# Mutating a minibinder against a Megasphaera hotdog fold protein

Target, a hotdog fold domain-containing protein from Megasphaera: MTTACMAALSVRFLAKSWGTYVFKKTGMPAYTADLHIRFREAVPIGEEIRVVGRLKSQRNRLYLMEGIVYKATGAVAATAEAKLMAEK

Starting design, a minibinder of 90 residues: DPDASGLDAADIEADPKGRHYRFTVRPAGREPVEVTLERTAPNTLILTVPKEDVDPDVFDDAIAVVLDNFGDEIRVRPSKDPRQLIIIIN

Predicted complex (target, then binder):
Amino acid sequence: MTTACMAALSVRFLAKSWGTYVFKKTGMPAYTADLHIRFREAVPIGEEIRVVGRLKSQRNRLYLMEGIVYKATGAVAATAEAKLMAEK
Amino acid sequence: DPDASGLDAADIEADPKGRHYRFTVRPAGREPVEVTLERTAPNTLILTVPKEDVDPDVFDDAIAVVLDNFGDEIRVRPSKDPRQLIIIIN
């Protein structure tokens, strides 16, 4: 039984991937210190999404990440912002 | 800790020509799931999970692996096959 709850879960994969990004960049493990997700519009079952992730800024061991999920229409479906802290 | 990335996938295995990839995801509270990717065009991958493991959490973990290994901007397109997702890489 497949549910198409992709819109409800789609930004969570960004958060899961950001630890890997920080590790690749620094050589150090990282943990998510803060995560904010905002859902703006539902994505219907069977609708294509476009997922964009980026580093907003870095200060010392702190990485501020931003993710955006777009609907096929171009409207923003969800946004995510995260603070990751690289270990010393 | 090799899992510092927040992902349960330890390795992604690829054939020498980069057309087929295999990896394991470990969603919380369930057995590991083997996921495959098949490159059908330079920018297109077909992501497949076993039919008994079709689940939003499995797909979410698999998409995270794709973002980690294939780029930070992708399009995820549904497939008529409920075991699959179509991944477009920029």
């Amino acid at each position: 039984m497949t549910t198409a709850c992709m819109a409800a879960l789609s930004v969570r994969f960004l958060a899961k991937s950001w630890g890997t990004y920080v590790f690749k960049k620094t050589g150090m493990p990282a943990y998510t210190a803060d995560l904010h997700i905002r859902f703006r519009e539902a994505v219907p079952i069977g609708e294509e999404i476009r997922v964009v992730g980026r580093l907003k800024s870095q200060r010392n061991r702190l990485y501020l990440m931003e993710g955006i999920v777009y609907k096929a229409t171009g409207a923003v479906a969800a946004t995510a912002e995260a603070k990751l802290m690289a270990e010393k | 800790d090799p899992d510092a990335s927040g992902l349960d996938a330890a390795d992604i295995e690829a054939d020498p020509k980069g057309r087929h990839y295999r990896f394991t995801v470990r969603p919380a509270g369930r057995e590991p799931v083997e996921v495959t990717l098949e490159r059908t065009a330079p920018n297109t991958l077909i992501l497949t999970v076993p039919k008994e493991d079709v689940d939003p959490d499995v797909f979410d973990d698999a998409i995270a692996v794709v973002l980690d290994n294939f780029g930070d901007e992708i399009r995820v397109r549904p497939s008529k096959d409920p075991r699959q997702l179509i991944i477009i890489i920029n």

All structures and binding effects described here were predicted by a model, and none was measured experimentally.

The site on the target had two parts. One was a strand edge, where binder residues Asp72, Ile74 and Val76 made backbone hydrogen bonds to target Gly53, Val51 and Ile49, respectively. Alongside them, binder Glu73 formed a salt bridge with target Arg50, and binder Arg75 and Arg77 paired with target Glu48.

The other part was a helical face, met by the binder's second helix. Binder Asp60, Ile63, Ala64 and Leu67 gathered around target Phe13, while binder Asp61 and Asp68 formed salt bridges with target Lys16 and Lys24. Each mutant was made from the running best, initially the starting design, and compared with it.

## Glu73→Ile

Glu73, on the binder's fourth strand, paired with target Arg50 and rested against target Val52. Replacing it with isoleucine was predicted to be damaging, and the mutation was dropped. The mutant could not be placed reliably on the target. Isoleucine generally suits strands, but it has no charge to offer an arginine, so the missing salt bridge was a plausible cause.

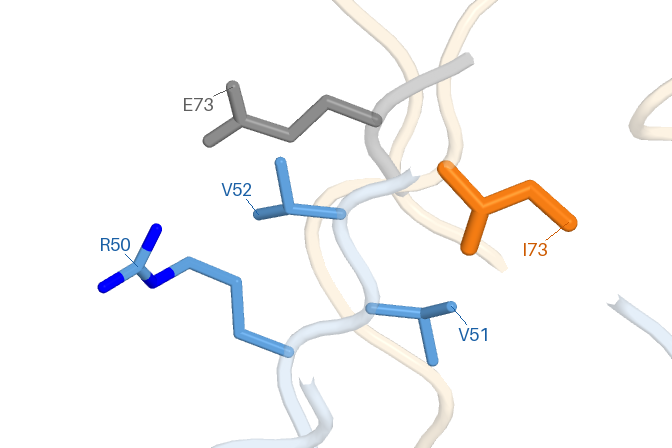
Glu73→Ile laid onto the earlier pose, with the old side chain in gray, the new one in orange and target Arg50, Val51 and Val52 in blue. Dashes in these pictures mark polar contacts in a single prediction; the text follows the consensus of the predictions, so the two can differ.

## Ser5→Glu and Glu73→Lys

Ser5, in the binder's first helix, hydrogen-bonded to target Thr20, and binder Glu73 was the partner of target Arg50. With both changed, computed binding went down and no dependable pose emerged. Lysine may have been repelled by the arginine, although its effect could not be separated from that of Ser5→Glu.

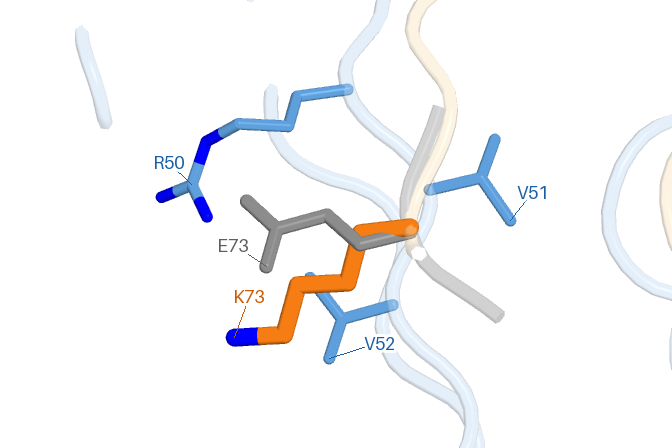
Glu73→Lys laid onto the earlier pose, beside target Arg50, Val51 and Val52.

## Ala64→Glu

Ala64, in the binder's second helix, nestled against target Phe13, Lys16 and Ser17. The glutamate mutant was expected to be a weaker binder, and its placement was uncertain. Despite the nearby lysine, a long, charged side chain probably fitted poorly where a methyl group had let the helices approach closely.

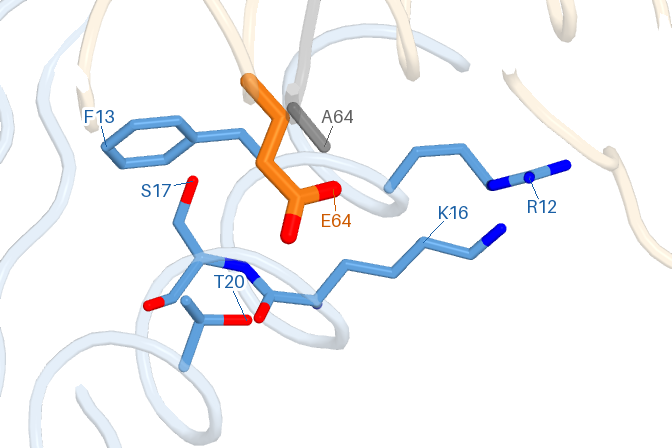
Ala64→Glu among target Arg12, Phe13, Lys16, Ser17 and Thr20.

## Glu73→Gln and Val76→Glu

On the binder's pairing strand, Glu73 contacted target Arg50 and Val52, while Val76 touched target Met6 and Ile49 and bonded to the latter's backbone. The double mutation was predicted to be damaging and gave no trustworthy complex. Neutralizing the arginine's partner, putting a charge among nonpolar residues, or both could have been responsible.

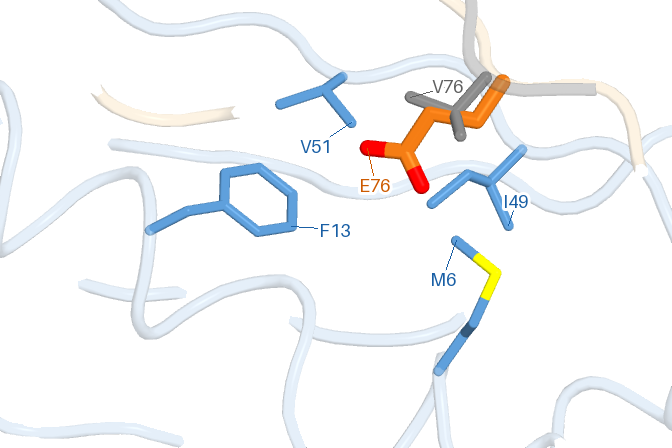
Val76→Glu laid onto the earlier pose, near target Met6, Phe13, Ile49 and Val51.

## Gly6→Asn

Gly6, in the binder's first helix, had no consistent contact with the target. Asparagine was predicted to be tolerated but brought no gain and was not kept. It found no steady partner either. Elsewhere, binder Arg75 lost its salt bridge to target Glu48, and binder Val76 and Leu85 lost touch with target Met6, suggesting that these contacts were dispensable.

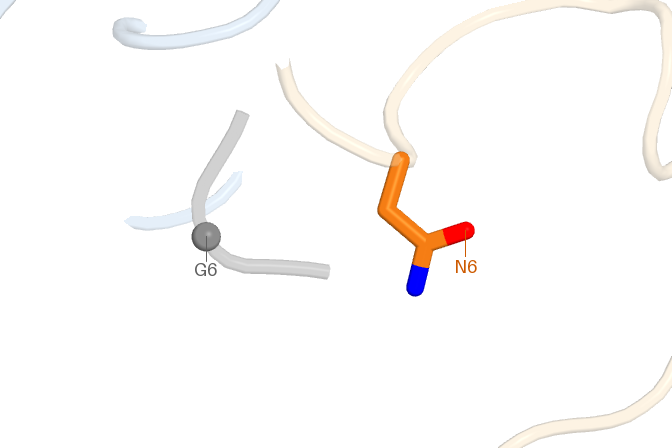
Gly6→Asn, with the old binder laid onto the new pose and no target residue close enough to draw.

## Leu85→Glu

Leu85, on the binder's fifth strand, leaned on target Met6. Computed binding fell with glutamate there, and the model settled on no reliable pose. Since the previous mutant had shed the same contact without cost, the trouble more likely came from adding charge to nonpolar surroundings, perhaps unsettling the binder's own fold.

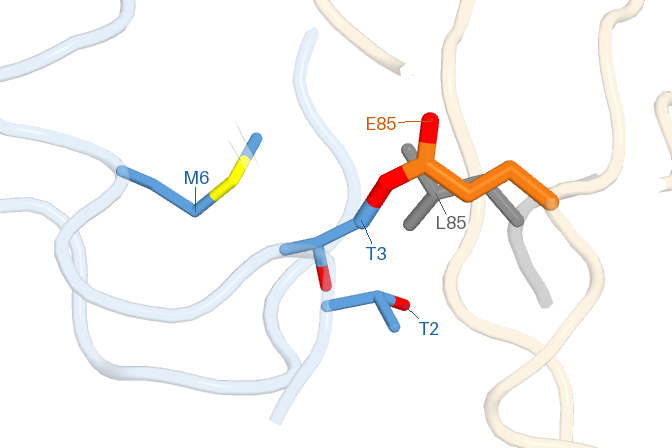
Leu85→Glu near target Thr2, Thr3 and Met6.

## Asp68→Asn

Asp68, in the binder's second helix, lay against target Thr20 and formed a salt bridge with target Lys24. The change to asparagine was predicted to be advantageous, and this mutant became the running best.

Asn68 gave up the salt bridge, hydrogen-bonded to the backbone of target Ser17, and packed against that serine and Thr20. Binder Asp60 gained a hydrogen bond to the backbone of target Ser10, and binder Leu67 reached target Val51, while some packing on target Met6 and Glu48 disappeared. An amide can donate a hydrogen bond to a backbone carbonyl, as a carboxylate cannot, which may have seated the helix better.

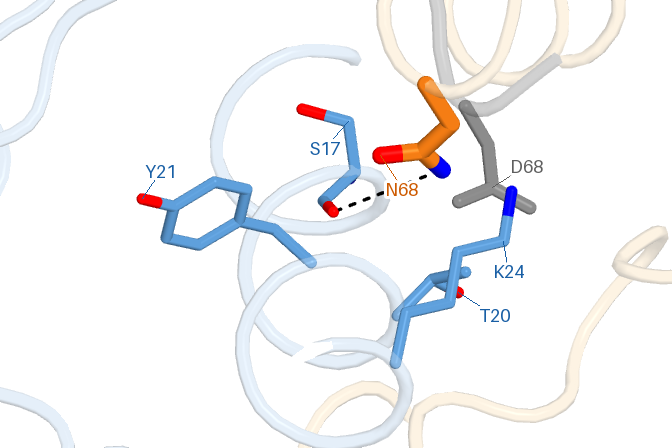
Asp68→Asn with target Ser17, Thr20, Tyr21 and Lys24.

## Asp60→Lys and Asp72→Leu

Binder Asp60 touched target Leu9 and Phe13 and bonded to the Ser10 backbone. Asp72, in the binder loop before the pairing strand, shared a backbone hydrogen bond with target Gly53. Together the mutations sent computed binding sharply down, leaving no credible pose. A lysine near target Arg12 might have been repelled, but the leucine could also have contributed.

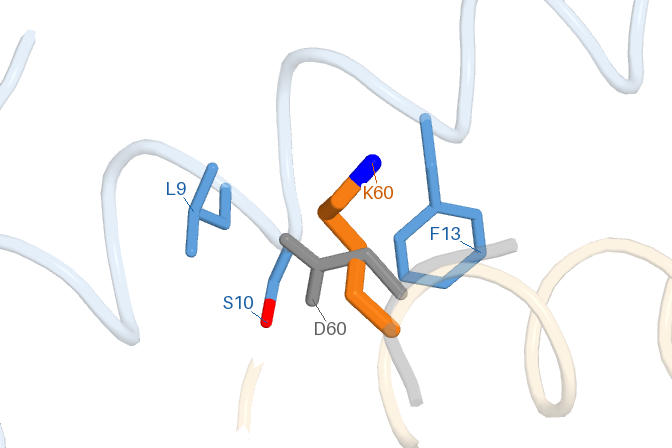
Asp60→Lys beside target Leu9, Ser10 and Phe13.

## Glu73→Asp

Binder Glu73 still paired with target Arg50 and touched target Val52. With this side chain shortened by one methylene group, the mutant was expected to be a far stronger binder. It became the running best, carrying Asn68 with it.

Asp73 kept the same partners. Binder Arg75 regained its packing against target Glu48, and binder Asp60 lost its bond to target Ser10. These small changes did not explain so large a gain, although the shorter acid may have held the salt bridge in a more favorable geometry.

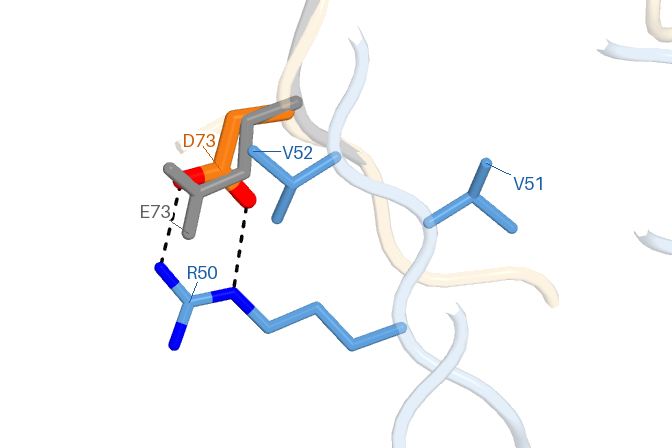
Glu73→Asp beside target Arg50, Val51 and Val52.

## Pro56→Glu

Pro56, early in the binder's second helix, only grazed target Leu9. Computed binding stayed about level with glutamate, so proline remained. Glu56 made fuller contact with the leucine, but extra packing at this end of the helix apparently mattered little.

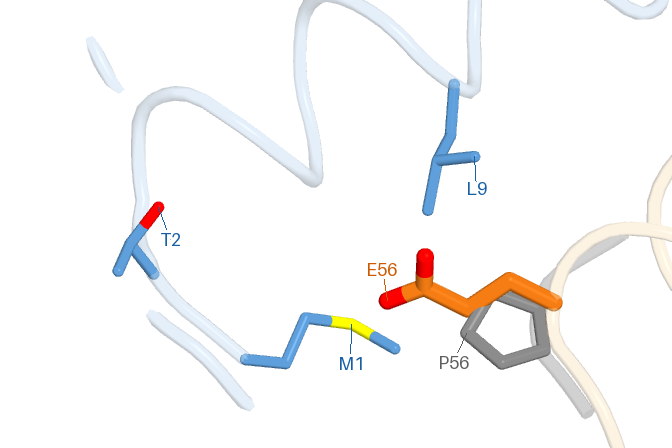
Pro56→Glu near target Met1, Thr2 and Leu9.

## Asp8→Asn

Asp8, in a binder loop, made marginal contact with target Thr20. Asparagine was predicted to be tolerated, and the running best stood. The pose shifted and Asn8 had no lasting partner, which suggested that the original charge had contributed little.

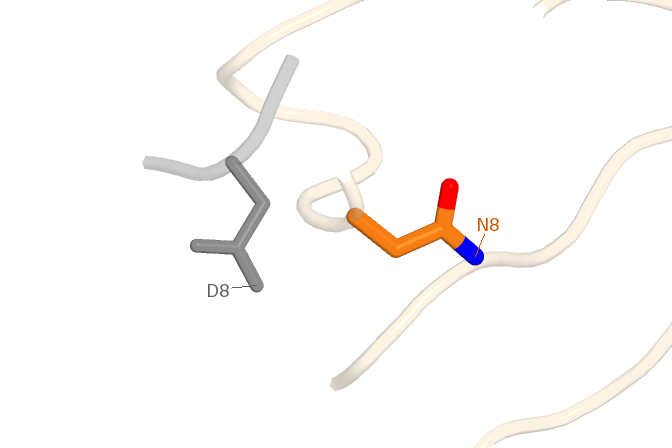
Asp8→Asn, with the old binder laid onto the new pose and no target residue within drawing range.

## Asp73→Leu

Binder Asp73 held the salt bridge to target Arg50 and lay against target Val52. Leucine was predicted to be severely damaging, and the complex could not be modelled with confidence. As with isoleucine earlier, a nonpolar side chain near the valine apparently could not make up for losing the charge pair.

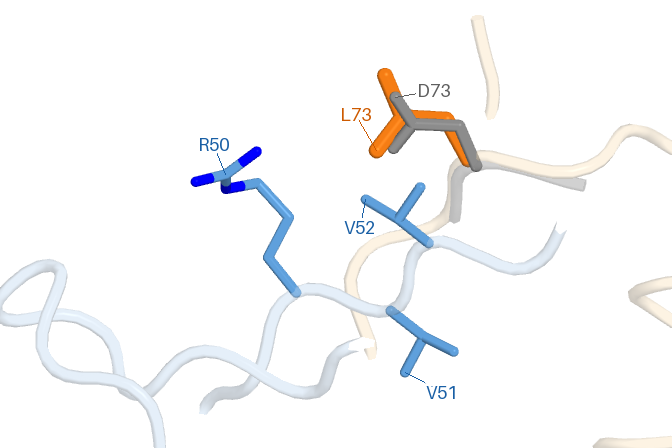
Asp73→Leu beside target Arg50, Val51 and Val52.

## Asp1→Gly and Asp60→Glu

The binder's N-terminal Asp1 brushed target Pro29 and Glu87, and its Asp60 rested on target Leu9 and Phe13. Changing both left computed binding about the same, and the pair was not adopted. Gly1 had no steady contact. Glu60 kept the old packing and added a salt bridge to target Arg12, while binder Ala64 lost contact with target Phe13. Gains and losses may have cancelled.

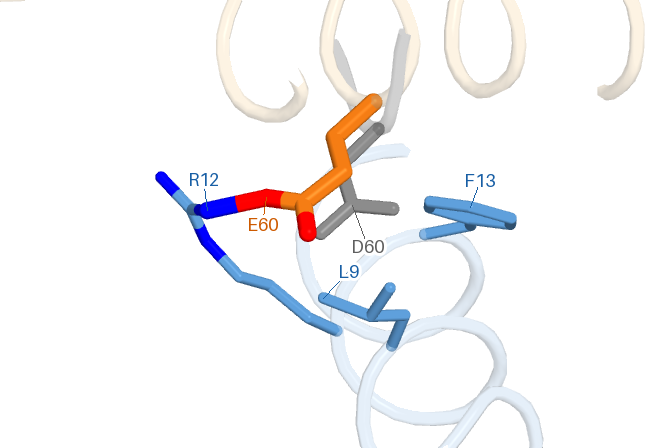
Asp60→Glu with target Leu9, Arg12 and Phe13.

## Ser5→Val and Asn68→Leu

In the running best, binder Ser5 only skimmed target Ala30. Binder Asn68 hydrogen-bonded to the backbones of target Ser17 and Tyr21 and packed against Ser17 and Thr20. The double mutant was expected to be a weaker binder.

In its altered pose, Val5 had no steady partner and Leu68 lay against target Thr20, Tyr21 and Lys24. Binder Ala64 and Leu67 lost contact with target Lys16 and Ser17, respectively. Losing the amide's hydrogen bonds was a likely cause, though neither mutation was tested alone.

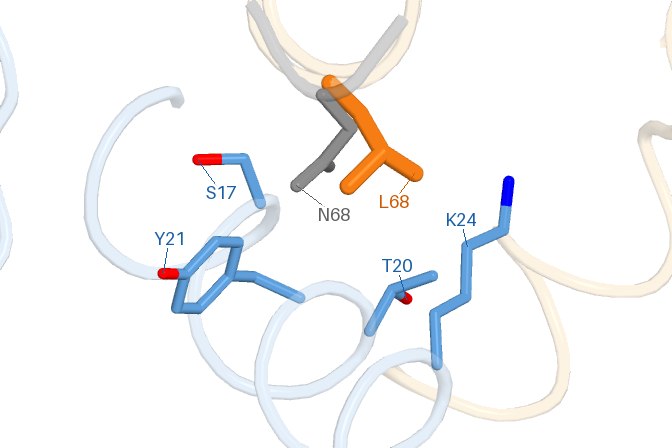
Asn68→Leu with target Ser17, Thr20, Tyr21 and Lys24.

## Asp72→Leu

Binder Asp72 met target Gly53 through a backbone hydrogen bond. With leucine introduced by itself, computed binding went down.

Leu72 kept that bond and added packing against target Tyr21 and Gly53, but the binder moved. Its Phe59 reached target Thr3, and its Asn68 gained a backbone hydrogen bond with target Lys24 while losing the bond to target Ser17. Accommodating the leucine may have pulled the helix from a better position, despite the added contacts.

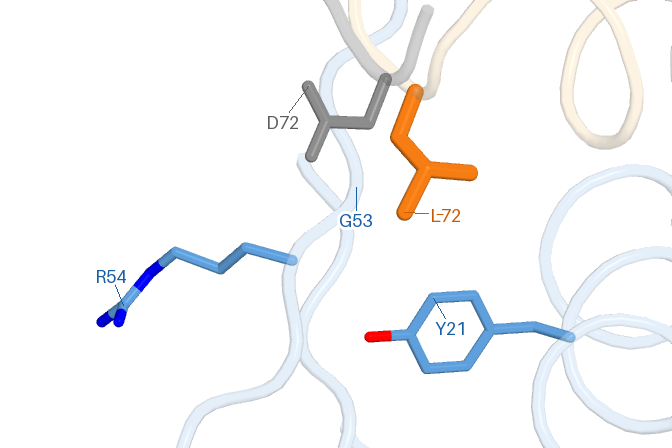
Asp72→Leu near target Tyr21, Gly53 and Arg54.

## Asn68→Phe

Binder Asn68 bonded to the target backbone at Ser17 and Tyr21 and also touched Thr20. The phenylalanine mutant was expected to be a much weaker binder. Its ring contacted target Ser17, Trp18, Tyr21 and Gly53, but the hydrogen bonds were gone and binder Leu67 came off target Phe13. The ring probably cost both a polar anchor and the fit of its neighbor.

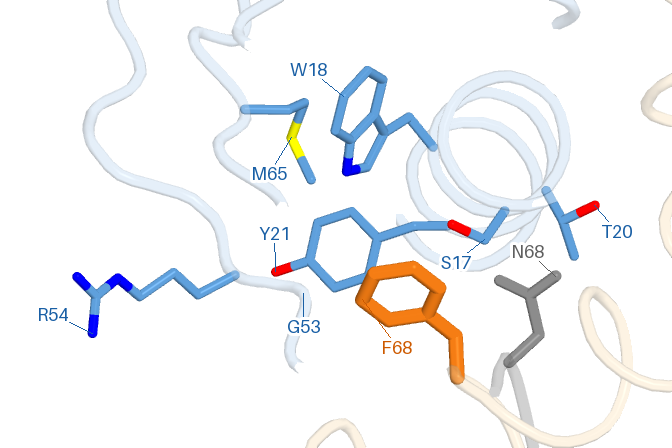
Asn68→Phe amid target residues including Ser17, Trp18, Tyr21 and Gly53.

## Ala4→Glu

Ala4, in the binder's first helix, had no persistent target contact. Glutamate was predicted to be tolerated, without displacing the running best. It also failed to engage the target, which probably explained the lack of effect.

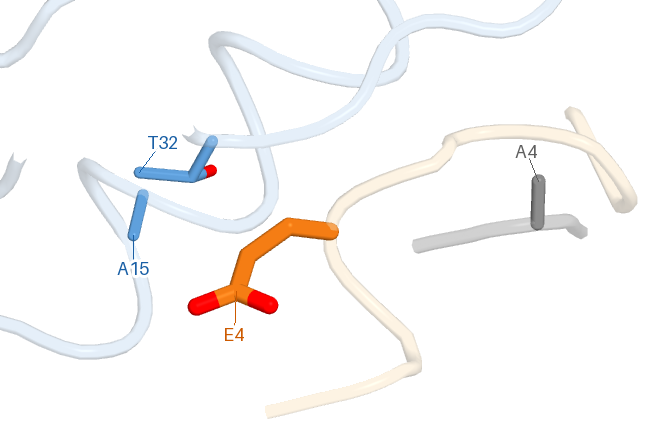
Ala4→Glu near target Ala15 and Thr32, with the old binder laid onto the new pose.

## Asp1→Gly and Asp72→Asn

Binder Asp1 lightly touched target Pro29 and Glu87, and binder Asp72 was linked to target Gly53 backbone to backbone. Computed binding went up with the two mutations, and both entered the running best.

Gly1 grazed target Ala30, Tyr31 and Thr32. Asn72 kept the backbone link, packed against target Gly53 and added a side-chain hydrogen bond to its backbone. That bond offered a plausible explanation, echoing Asp68→Asn, but neither mutation was isolated, so the gain belonged to the pair.

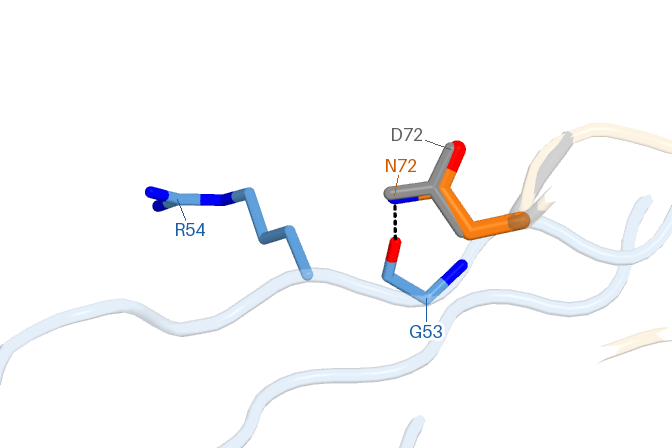
Asp72→Asn beside target Gly53 and Arg54.

## Asp60→Pro and Asn72→Arg

Binder Asp60 now formed a salt bridge with target Arg12 and touched target Phe13, while binder Asn72 held target Gly53 through both backbone and side chain. Mutating the two was predicted to be highly damaging, and neither change was kept.

Pro60 retained only the contact with target Phe13. Arg72 kept the backbone bond and lay against target Tyr21, without the side-chain bond. Either lost polar contact could have mattered, as could strain from a proline within the helix.

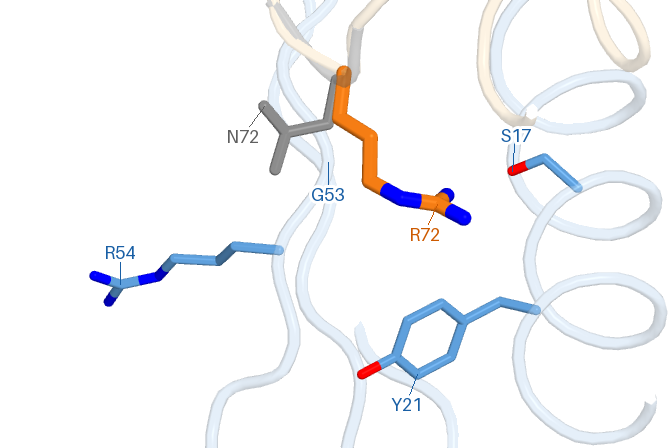
Asn72→Arg with target Ser17, Tyr21, Gly53 and Arg54.

## The final design and what the target wanted

The best design overall: GPDASGLDAADIEADPKGRHYRFTVRPAGREPVEVTLERTAPNTLILTVPKEDVDPDVFDDAIAVVLNNFGNDIRVRPSKDPRQLIIIIN

It carried Asp1→Gly, Asp68→Asn, Asp72→Asn and Glu73→Asp. Its interface was modelled with confidence, and it was expected to be a far stronger binder than the starting design.

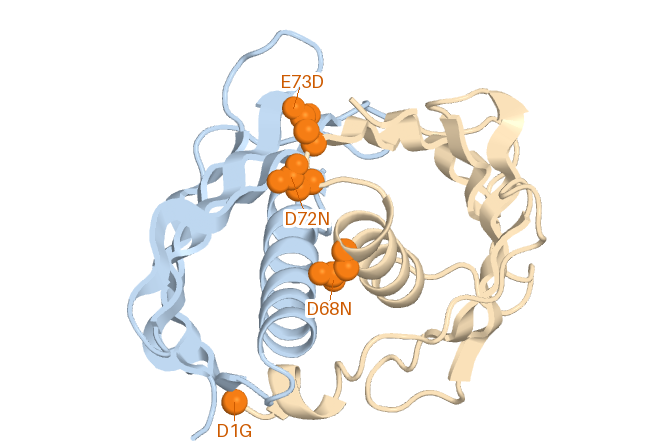
The whole final complex, with the target in pale blue, the binder in pale orange and the side chains that differ from the start as orange spheres.

Along the strand edge, the predictions favored backbone pairing with target Ile49, Val51 and Gly53, supported by complementary charges. The clearest preference was for an acid at binder position 73 facing target Arg50, with aspartate well ahead of glutamate. Binder Val76 stayed against target Ile49, and binder Arg75 and Arg77 paired with target Glu48, although those arginines were never varied.

On the helical face, the predictions favored a small residue at binder position 64, within the nonpolar patch around target Phe13. Either acid appeared acceptable at binder position 60, near target Arg12. Where the binder's helix led into its strand, the preference was for compact amides able to bond to the target backbone: asparagine at 68 and, less certainly because it arrived with Gly1, at 72.

The predictions argued against nonpolar replacements at binder position 73, bulky side chains at 68 or 72, and glutamate at 64, 85 and possibly 76. Lysine and proline at 60 were suspect, though seen only in double mutants, while the changes tried at 4, 6, 8 and 56 made little difference. Overall, computed binding benefited from small adjustments to polar side chains at the interface, and suffered when large nonpolar ones took their place.